The target is a cyclase from a Rhodospirillaceae bacterium.

Target sequence: MDVHVIVKLKSSYQDWHNLFLKDADNRSNICDESRTLVGQVNESTAVITLFEVNKAAMEGMMTDPEFKRMTADYVDEHIVYSLTPL

Starting nanobody (VHH), numbered sequentially like the target: QVQLVESGGGLVQAGDSLRVSCAGSGFEFDGYVMGWFRQAPGKEREFVASIQTNGKTNYADSVRGRFTISRDNAESMMYLQMNSLKPEDTAVYYCAAGLYGGYRALIPRLYKYWGQGTQVTVSS

Modelled complex:
């Protein structure tokens, strides 16, 4: 499946984006990282599109307290939508 | 209930091969990074190998080229083929399941589930 994520930031976009780039090998466990899209909406909002997402892997990570701890200084909220091509 | 059960350990001579296995149950196996760690007496647990959900592997330098990790998601099994065994490979081998790949797969505390271990002893 494909997903879109709205990221509400605590940190600057640049600080969050540096963390995001560093974690590419971890994301390759979840999705086809070669297709990943990331963008800045403004200083407090980023967007991510992930393709070919492994549902079990993503659900496990998103509900894990360690993931929340790792992102706590950078992210207020992840808002996730499933995507279906037209 | 989540379980990881290792099997296939034993006593072998230096230069021999051995295959250890890990059976997973009680979780969605195909959504987990699987790893092998080992611990010799009086030493800290050390990373041996990991395999991501997509089959990407990583190995400790001390075993690269001699050990091969694999997984069978349909059977919820992980394997470690150990060739050219050395006395230094003597340890208890643990399988582990975690949610994080990449460099995080080297870090024991990030693995959620652990087996009880299987002993591998390599005599000279």
């Amino acid at each position: 499946m494909d997903v879109h994520v709205i990221v509400k930031l605590k940190s600057s976009y640049q600080d969050w984006h540096n963390l995001f780039l560093k974690d590419a090998d971890n994301r390759s466990n979840i999705c086809d990282e070669s297709r990943t899209l990331v963008g800045q909406v403004n200083e407090s909002t980023a967007v991510i599109t992930l393709f070919e997402v492994n549902k079990a892997a993503m659900e496990g990570m998103m509900t894990d307290p360690e993931f929340k701890r790792m992102t706590a200084d950078y992210v207020d909220e992840h808002i996730v939508y499933s995507l279906t091509p037209l | 209930q989540v379980q990881l059960v290792e099997s296939g350990g034993g006593l072998v001579q230096a230069g021999d091969s051995l295959r250890v296995s890990c059976a997973g149950s009680g979780f969605e196996f195909d959504g987990y990074v699987m790893g092998w760690f080992r611990q010799a007496p009086g030493k800290e647990r050390e990373f041996v190998a990991s395999i991501q959900t997509n089959g990407k592997t990583n190995y400790a330098d001390s075993v690269r080229g001699r050990f091969t990790i694999s997984r069978d998601n349909a059977e919820s099994m992980m394997y470690l083929q150990m060739n050219s065994l050395k006395p230094e490979d003597t340890a208890v081998y643990y399988c582990a399941a975690g949610l994080y790949g990449g460099y995080r797969a080297l870090i024991p505390r990030l693995y959620k589930y652990w087996g009880q271990g299987t002993q591998v002893t390599v005599s000279s």

All structures and outcomes described here were computed, and none reflects a measured affinity.

## Round 1: L99I and L110Y

Carrying L99I and L110Y, the binder was probably weaker than its parent, the starting design. In CDR3, L99 had rested against target G60 and D64, and L110 against target E66 and M70. The variant could not be placed reliably on the target, leaving it unclear whether the reshaped side chain at 99 or the bulkier one at 110 was responsible. Both were dropped.

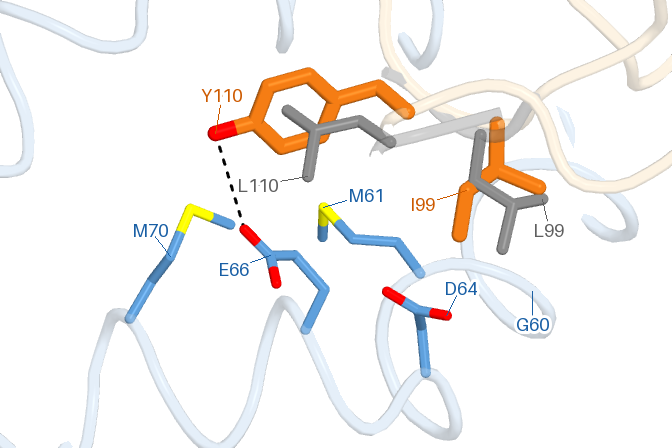
L99I and L110Y near target G60, M61, D64, E66 and M70, with old side chains gray, new ones orange and target residues blue. Throughout, dashed lines are the polar contacts of just the one model drawn; a bond that most other predictions lack is treated as absent in the text.

## Round 2: E28R and Y100N

Swapped into the parent, E28R and Y100N severely impaired predicted binding. E28, in CDR1, had touched target A56. Y100 had lain among target N26, M61, E66 and M70, hydrogen bonding to D64 and the F67 backbone. The new binding mode was uncertain, but a small, polar asparagine would probably leave much of that space empty.

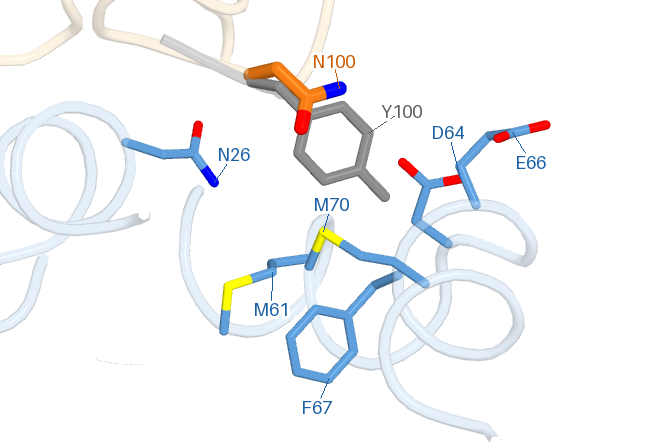
Y100N with target N26, M61, D64, E66, F67 and M70.

## Round 3: G31M, Y100H and R104K

In the G31M, Y100H and R104K variant, the modelled hold on the target was far weaker. G31 in CDR1 had only grazed target N54, A56 and A57, while R104 in CDR3 had formed a salt bridge with target D23 and leaned on M70. No dependable complex emerged. Histidine kept a ring at 100, though perhaps one too small and polar for the target's methionines.

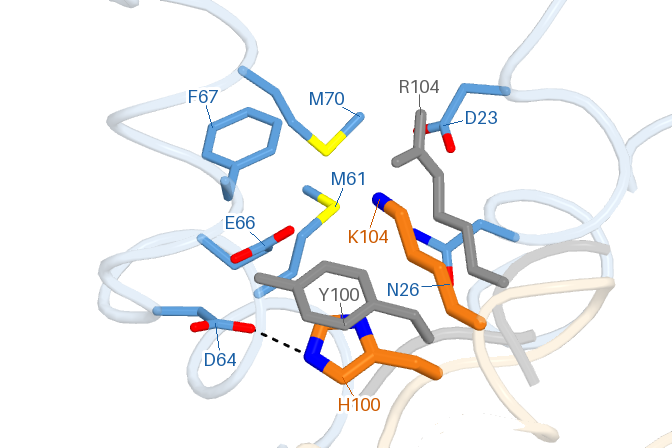
Y100H and R104K with target D23, N26, M61, D64, E66, F67 and M70.

## Round 4: N54Y, Y100N and G101S

The N54Y, Y100N and G101S variant was expected to bind much less tightly than the parent. The binder's N54, in CDR2, had hydrogen bonded to the target's S28 backbone, and the G101 backbone to target N26. Without a trustworthy model, the cause stayed open, although Y100 had again been removed.

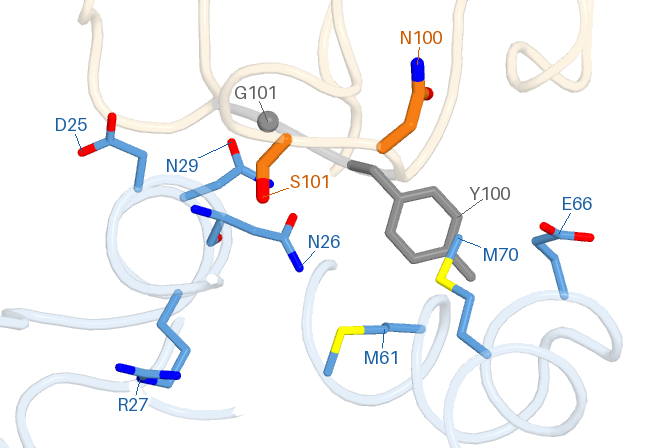
Y100N and G101S, laid onto the parent's pose, with target D25, N26, R27, N29, M61, E66 and M70.

## Round 5: E28M, Q52Y and Y100S

With E28M, Q52Y and Y100S, the binder was probably far weaker than the parent. Q52 in CDR2 had hydrogen bonded to target S28 and touched N29. The variant's position was unresolved, but serine could hardly fill the space of the tyrosine ring, and a bulky residue at 52 may have added to the cost. The starting design remained the parent.

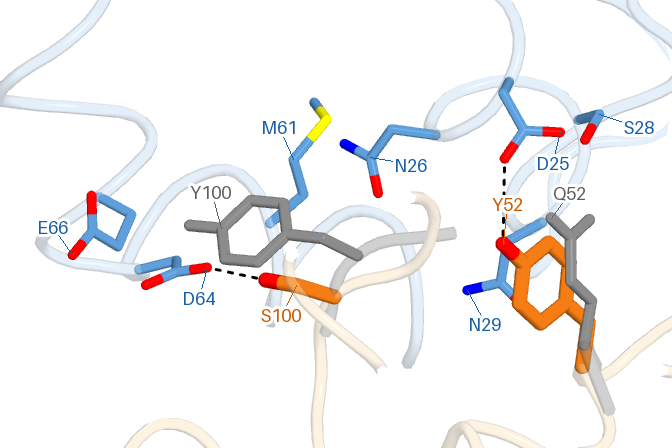
Y100S and Q52Y with target D25, N26, S28, N29, M61, D64 and E66.

## Round 6: L99V and Y100F

Introduced together, L99V and Y100F greatly boosted predicted binding. V99 kept the contacts with target G60 and D64 and added M61. F100 gave up the tyrosine's hydrogen bonds and settled against target M61, D64, E66 and F67. This suggested that the site valued a nonpolar ring more than a hydroxyl, although the valine may have shared the credit. The variant became the parent.

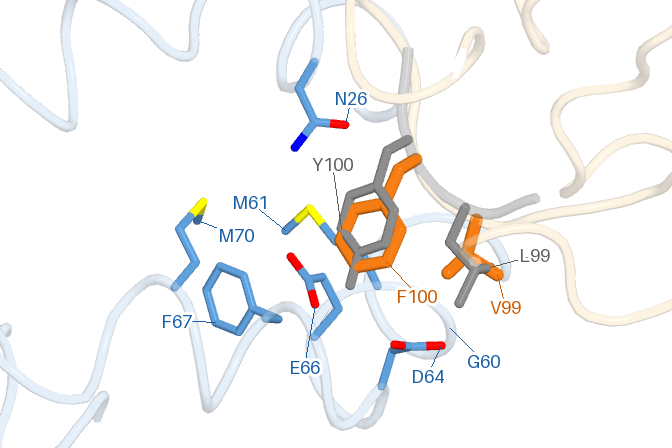
Y100F and L99V with target N26, G60, M61, D64, E66, F67 and M70.

## Round 7: E28T

In the E28T variant, the computed hold on the target was stronger. Both residues touched target A56, so the contacts did not explain the gain. A short, uncharged side chain may simply have been a better neighbour for alanine on an acidic target. T28 was carried forward.

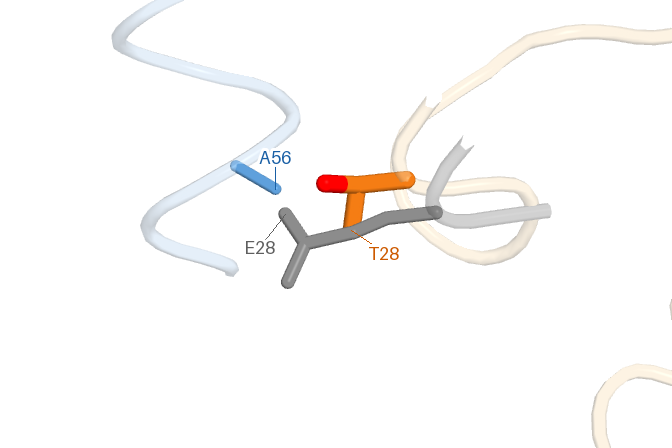
E28T beside target A56.

## Round 8: R104Y

The R104Y variant was expected to bind about as well as the parent. Tyrosine lost the salt bridge to target D23, stayed against M70 and reached N26. The added packing plausibly offset the lost charge pair, and R104 was retained.

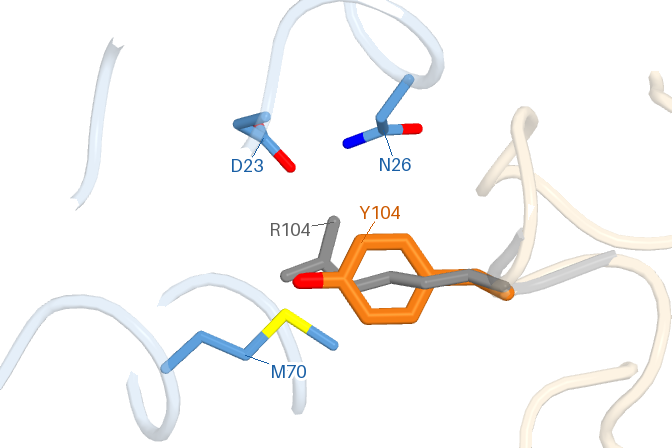
R104Y with target D23, N26 and M70.

## Round 9: F100H, R104K and L110K

Carrying F100H, R104K and L110K, the binder was probably much weaker than the parent. H100 hydrogen bonded to target D64 but no longer lay against N26, F67 or M70. K104 kept the D23 salt bridge while losing M70. K110 paired with target E66, and the binder's R109 lost its own bridge to that residue. The new polar contacts apparently could not make up for the lost packing.

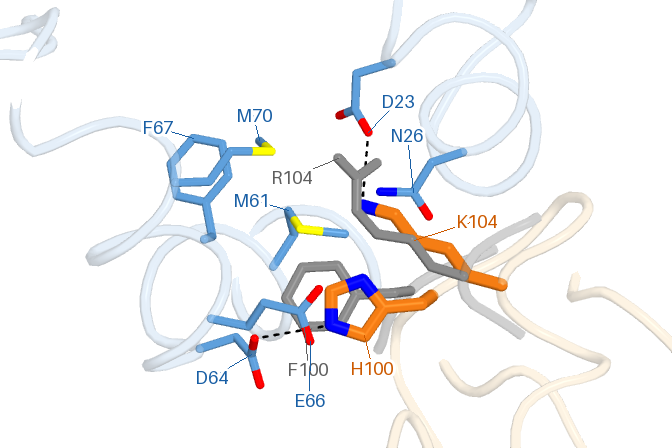
F100H and R104K with target D23, N26, M61, D64, E66, F67 and M70.

## Round 10: D30R and G101P

Placed in the parent, D30R and G101P sharply impaired modelled binding. The backbones of binder D30 and G101 had hydrogen bonded to target N54 and N26, respectively. The variant had no reliable placement. Proline lacks a backbone NH and restricts loop shape, which may have disturbed CDR3 beside F100, but an effect of the arginine could not be excluded.

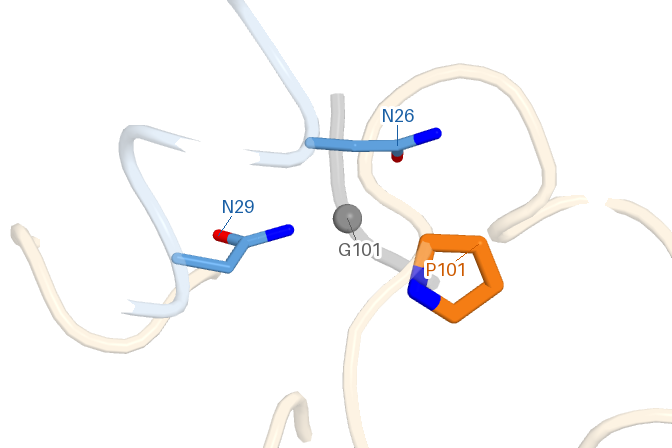
G101P with target N26 and N29.

## Round 11: G31E, Y103F and R104P

In the G31E, Y103F and R104P variant, the predicted hold was far weaker. Y103 in CDR3 had only brushed target D25, whereas R104 had engaged D23 and M70. The complex was too uncertain to interpret. Proline might have lacked the reach needed at 104, or glutamate might have crowded the place where G31 approached the target.

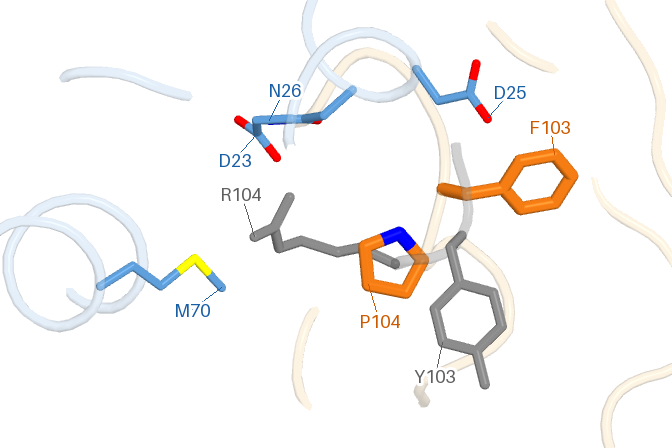
R104P and Y103F, laid onto the parent's pose, with target D23, D25, N26 and M70.

## Round 12: T28V, D30G and N54R

The T28V, D30G and N54R variant was expected to bind more tightly than the parent. V28 still touched target A56, and G30 kept the backbone bond to target N54. R54 traded the bond to target S28 for a reach along C31 and D32 to E52, where it formed a salt bridge and a hydrogen bond to the backbone.

Elsewhere, binder Q52 gained bonds to the target's D25 and N29 backbones, and R104 gained a bridge to E66. A long, positive side chain meeting an acidic loop was the likeliest explanation, though it was not tested alone. All three replacements were kept.

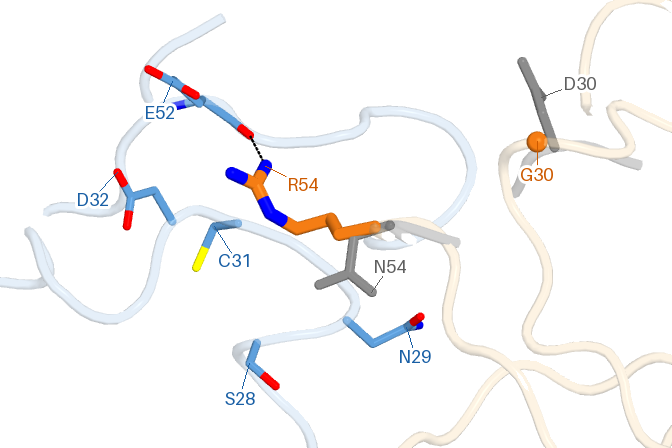
N54R and D30G with target S28, N29, C31, D32 and E52.

## Round 13: V33A, V99P and F100M

With V33A, V99P and F100M, the binder was probably far weaker than the parent. A33 in CDR1 drew back from target N29, P99 lost M61, and M100 merely skimmed N26, N29 and D64. Binder T53, R54 and R104 also lost polar contacts. A flexible hydrophobic chain seemed a poor substitute for the ring, although proline may itself have displaced the loop.

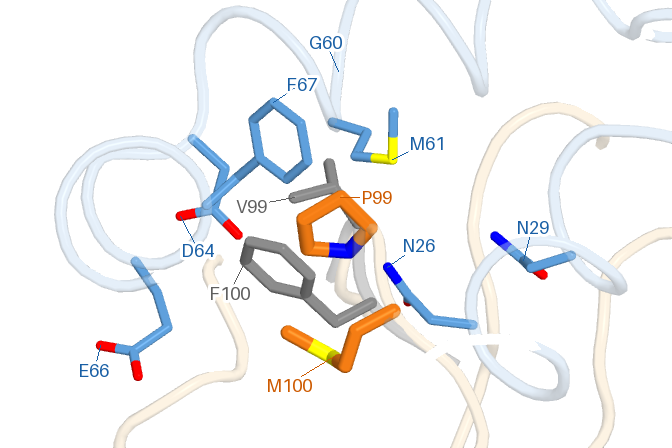
V99P and F100M with target N26, N29, G60, M61, D64, E66 and F67.

## Round 14: R104Y

Swapped into the current parent, R104Y left predicted binding essentially unaltered. Tyrosine again lay against target N26 and M70, this time giving up salt bridges to D23 and E66, while binder Q52 lost its bonds to target D25 and S28. The positive charge at 104 appeared dispensable, but the parent stayed as it was.

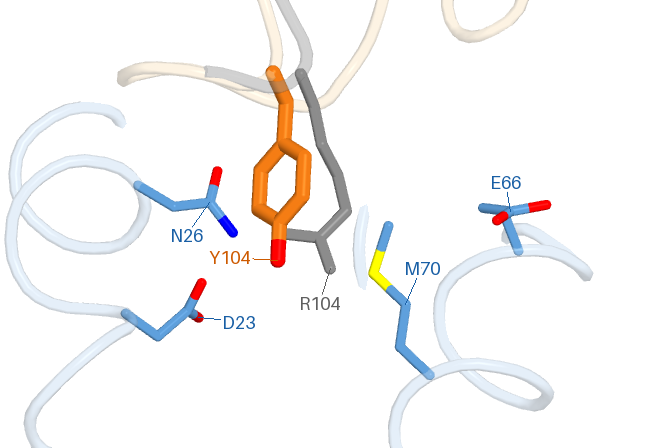
R104Y with target D23, N26, E66 and M70.

## Round 15: G30Y, Y103P and R104Y

In the G30Y, Y103P and R104Y variant, the modelled hold was stronger. Y30 preserved the backbone bond to target N54 and added contact with A56. P103 only grazed target D25, and Y104 exchanged salt bridges for packing as before. Binder R54 gained contact with target N29 as V33 lost it, and Q52 again shed its bonds to D25 and S28.

Since R104Y alone had made little difference, the gain probably involved the ring at 30, a stiffer CDR3 from the proline, or the combination. This variant became the parent.

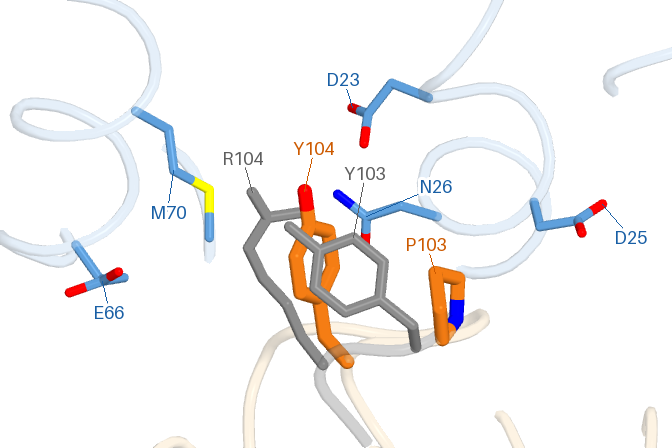
R104Y and Y103P with target D23, D25, N26, E66 and M70.

## Round 16: T53S, K56N and F100G

The T53S, K56N and F100G variant was expected to bind far less tightly than the parent. In CDR2, T53 had held target N29 through hydrogen bonds and packing, while K56 had scarcely reached D25. No credible binding mode was found. Glycine removed the whole ring that had lain against target M61, F67 and M70, probably the largest loss.

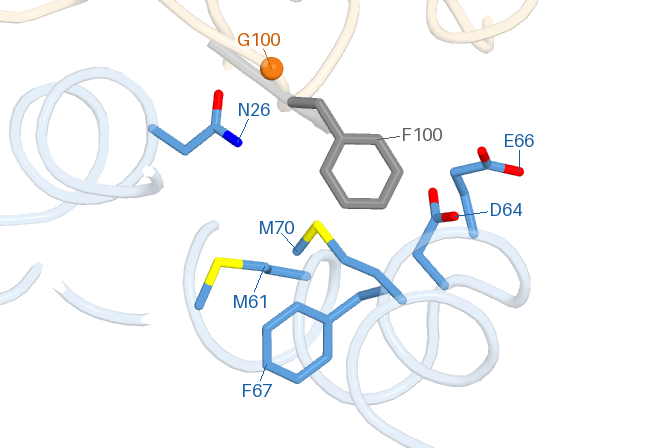
F100G with target N26, M61, D64, E66, F67 and M70.

## Round 17: Y30F

Carrying Y30F, the binder was probably no different in strength from the parent. Phenylalanine kept both the backbone bond to target N54 and the contact with A56, suggesting that the hydroxyl contributed little. Y30 was retained.

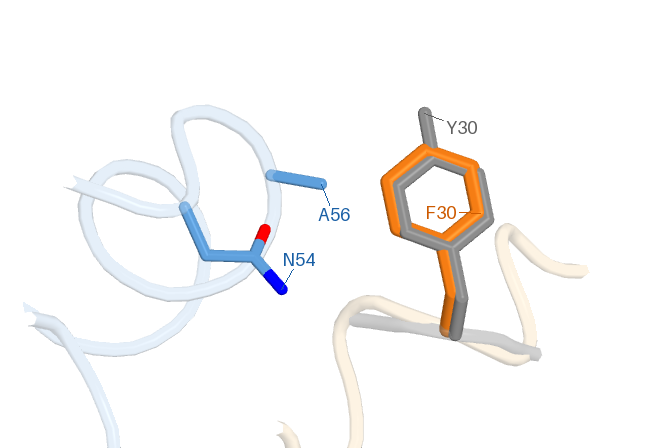
Y30F with target N54 and A56.

## The final design and the target's preferences

The best design came from round 15. It differed from the start by E28V, D30Y, N54R, L99V, Y100F, Y103P and R104Y, and was predicted to bind far better, with a confidently modelled interface.

Final sequence: QVQLVESGGGLVQAGDSLRVSCAGSGFVFYGYVMGWFRQAPGKEREFVASIQTRGKTNYADSVRGRFTISRDNAESMMYLQMNSLKPEDTAVYYCAAGVFGGPYALIPRLYKYWGQGTQVTVSS

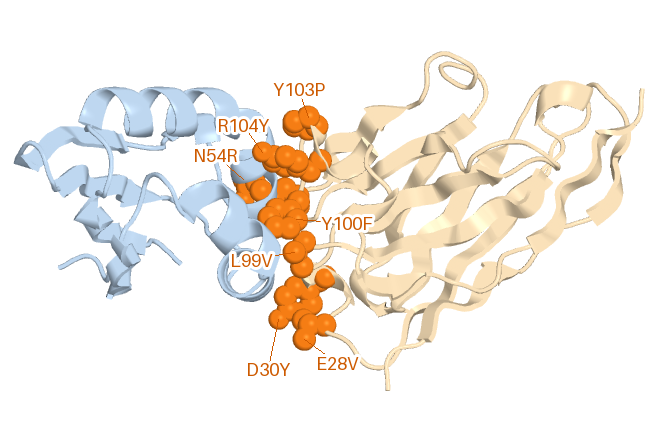
The final complex, with the target pale blue, the binder pale orange and side chains that differ from the start as orange spheres.

Above all, the predictions favored phenylalanine at binder position 100, against the target's M61, F67 and M70, with a compact valine beside it at 99. Every variant lacking phenylalanine or tyrosine at 100 fared far worse, though each carried other replacements too.

Around that core, the favored design used T53 to hydrogen bond with target N29, the G101 backbone to bond with N26, and arginine at 54 to reach target E52. Binder R109 and K112 paired with target E66 and D64. Near target A56, the predictions preferred a small, uncharged residue at 28 and accepted either tyrosine or phenylalanine at 30. Arginine and tyrosine served about equally at 104, both reaching target M70.

The predictions argued chiefly against trading the ring at 100 for a smaller, polar or flexible residue. More tentatively, they discouraged replacing G31 or G101, or putting proline at 99 or 104, although proline was accommodated at 103.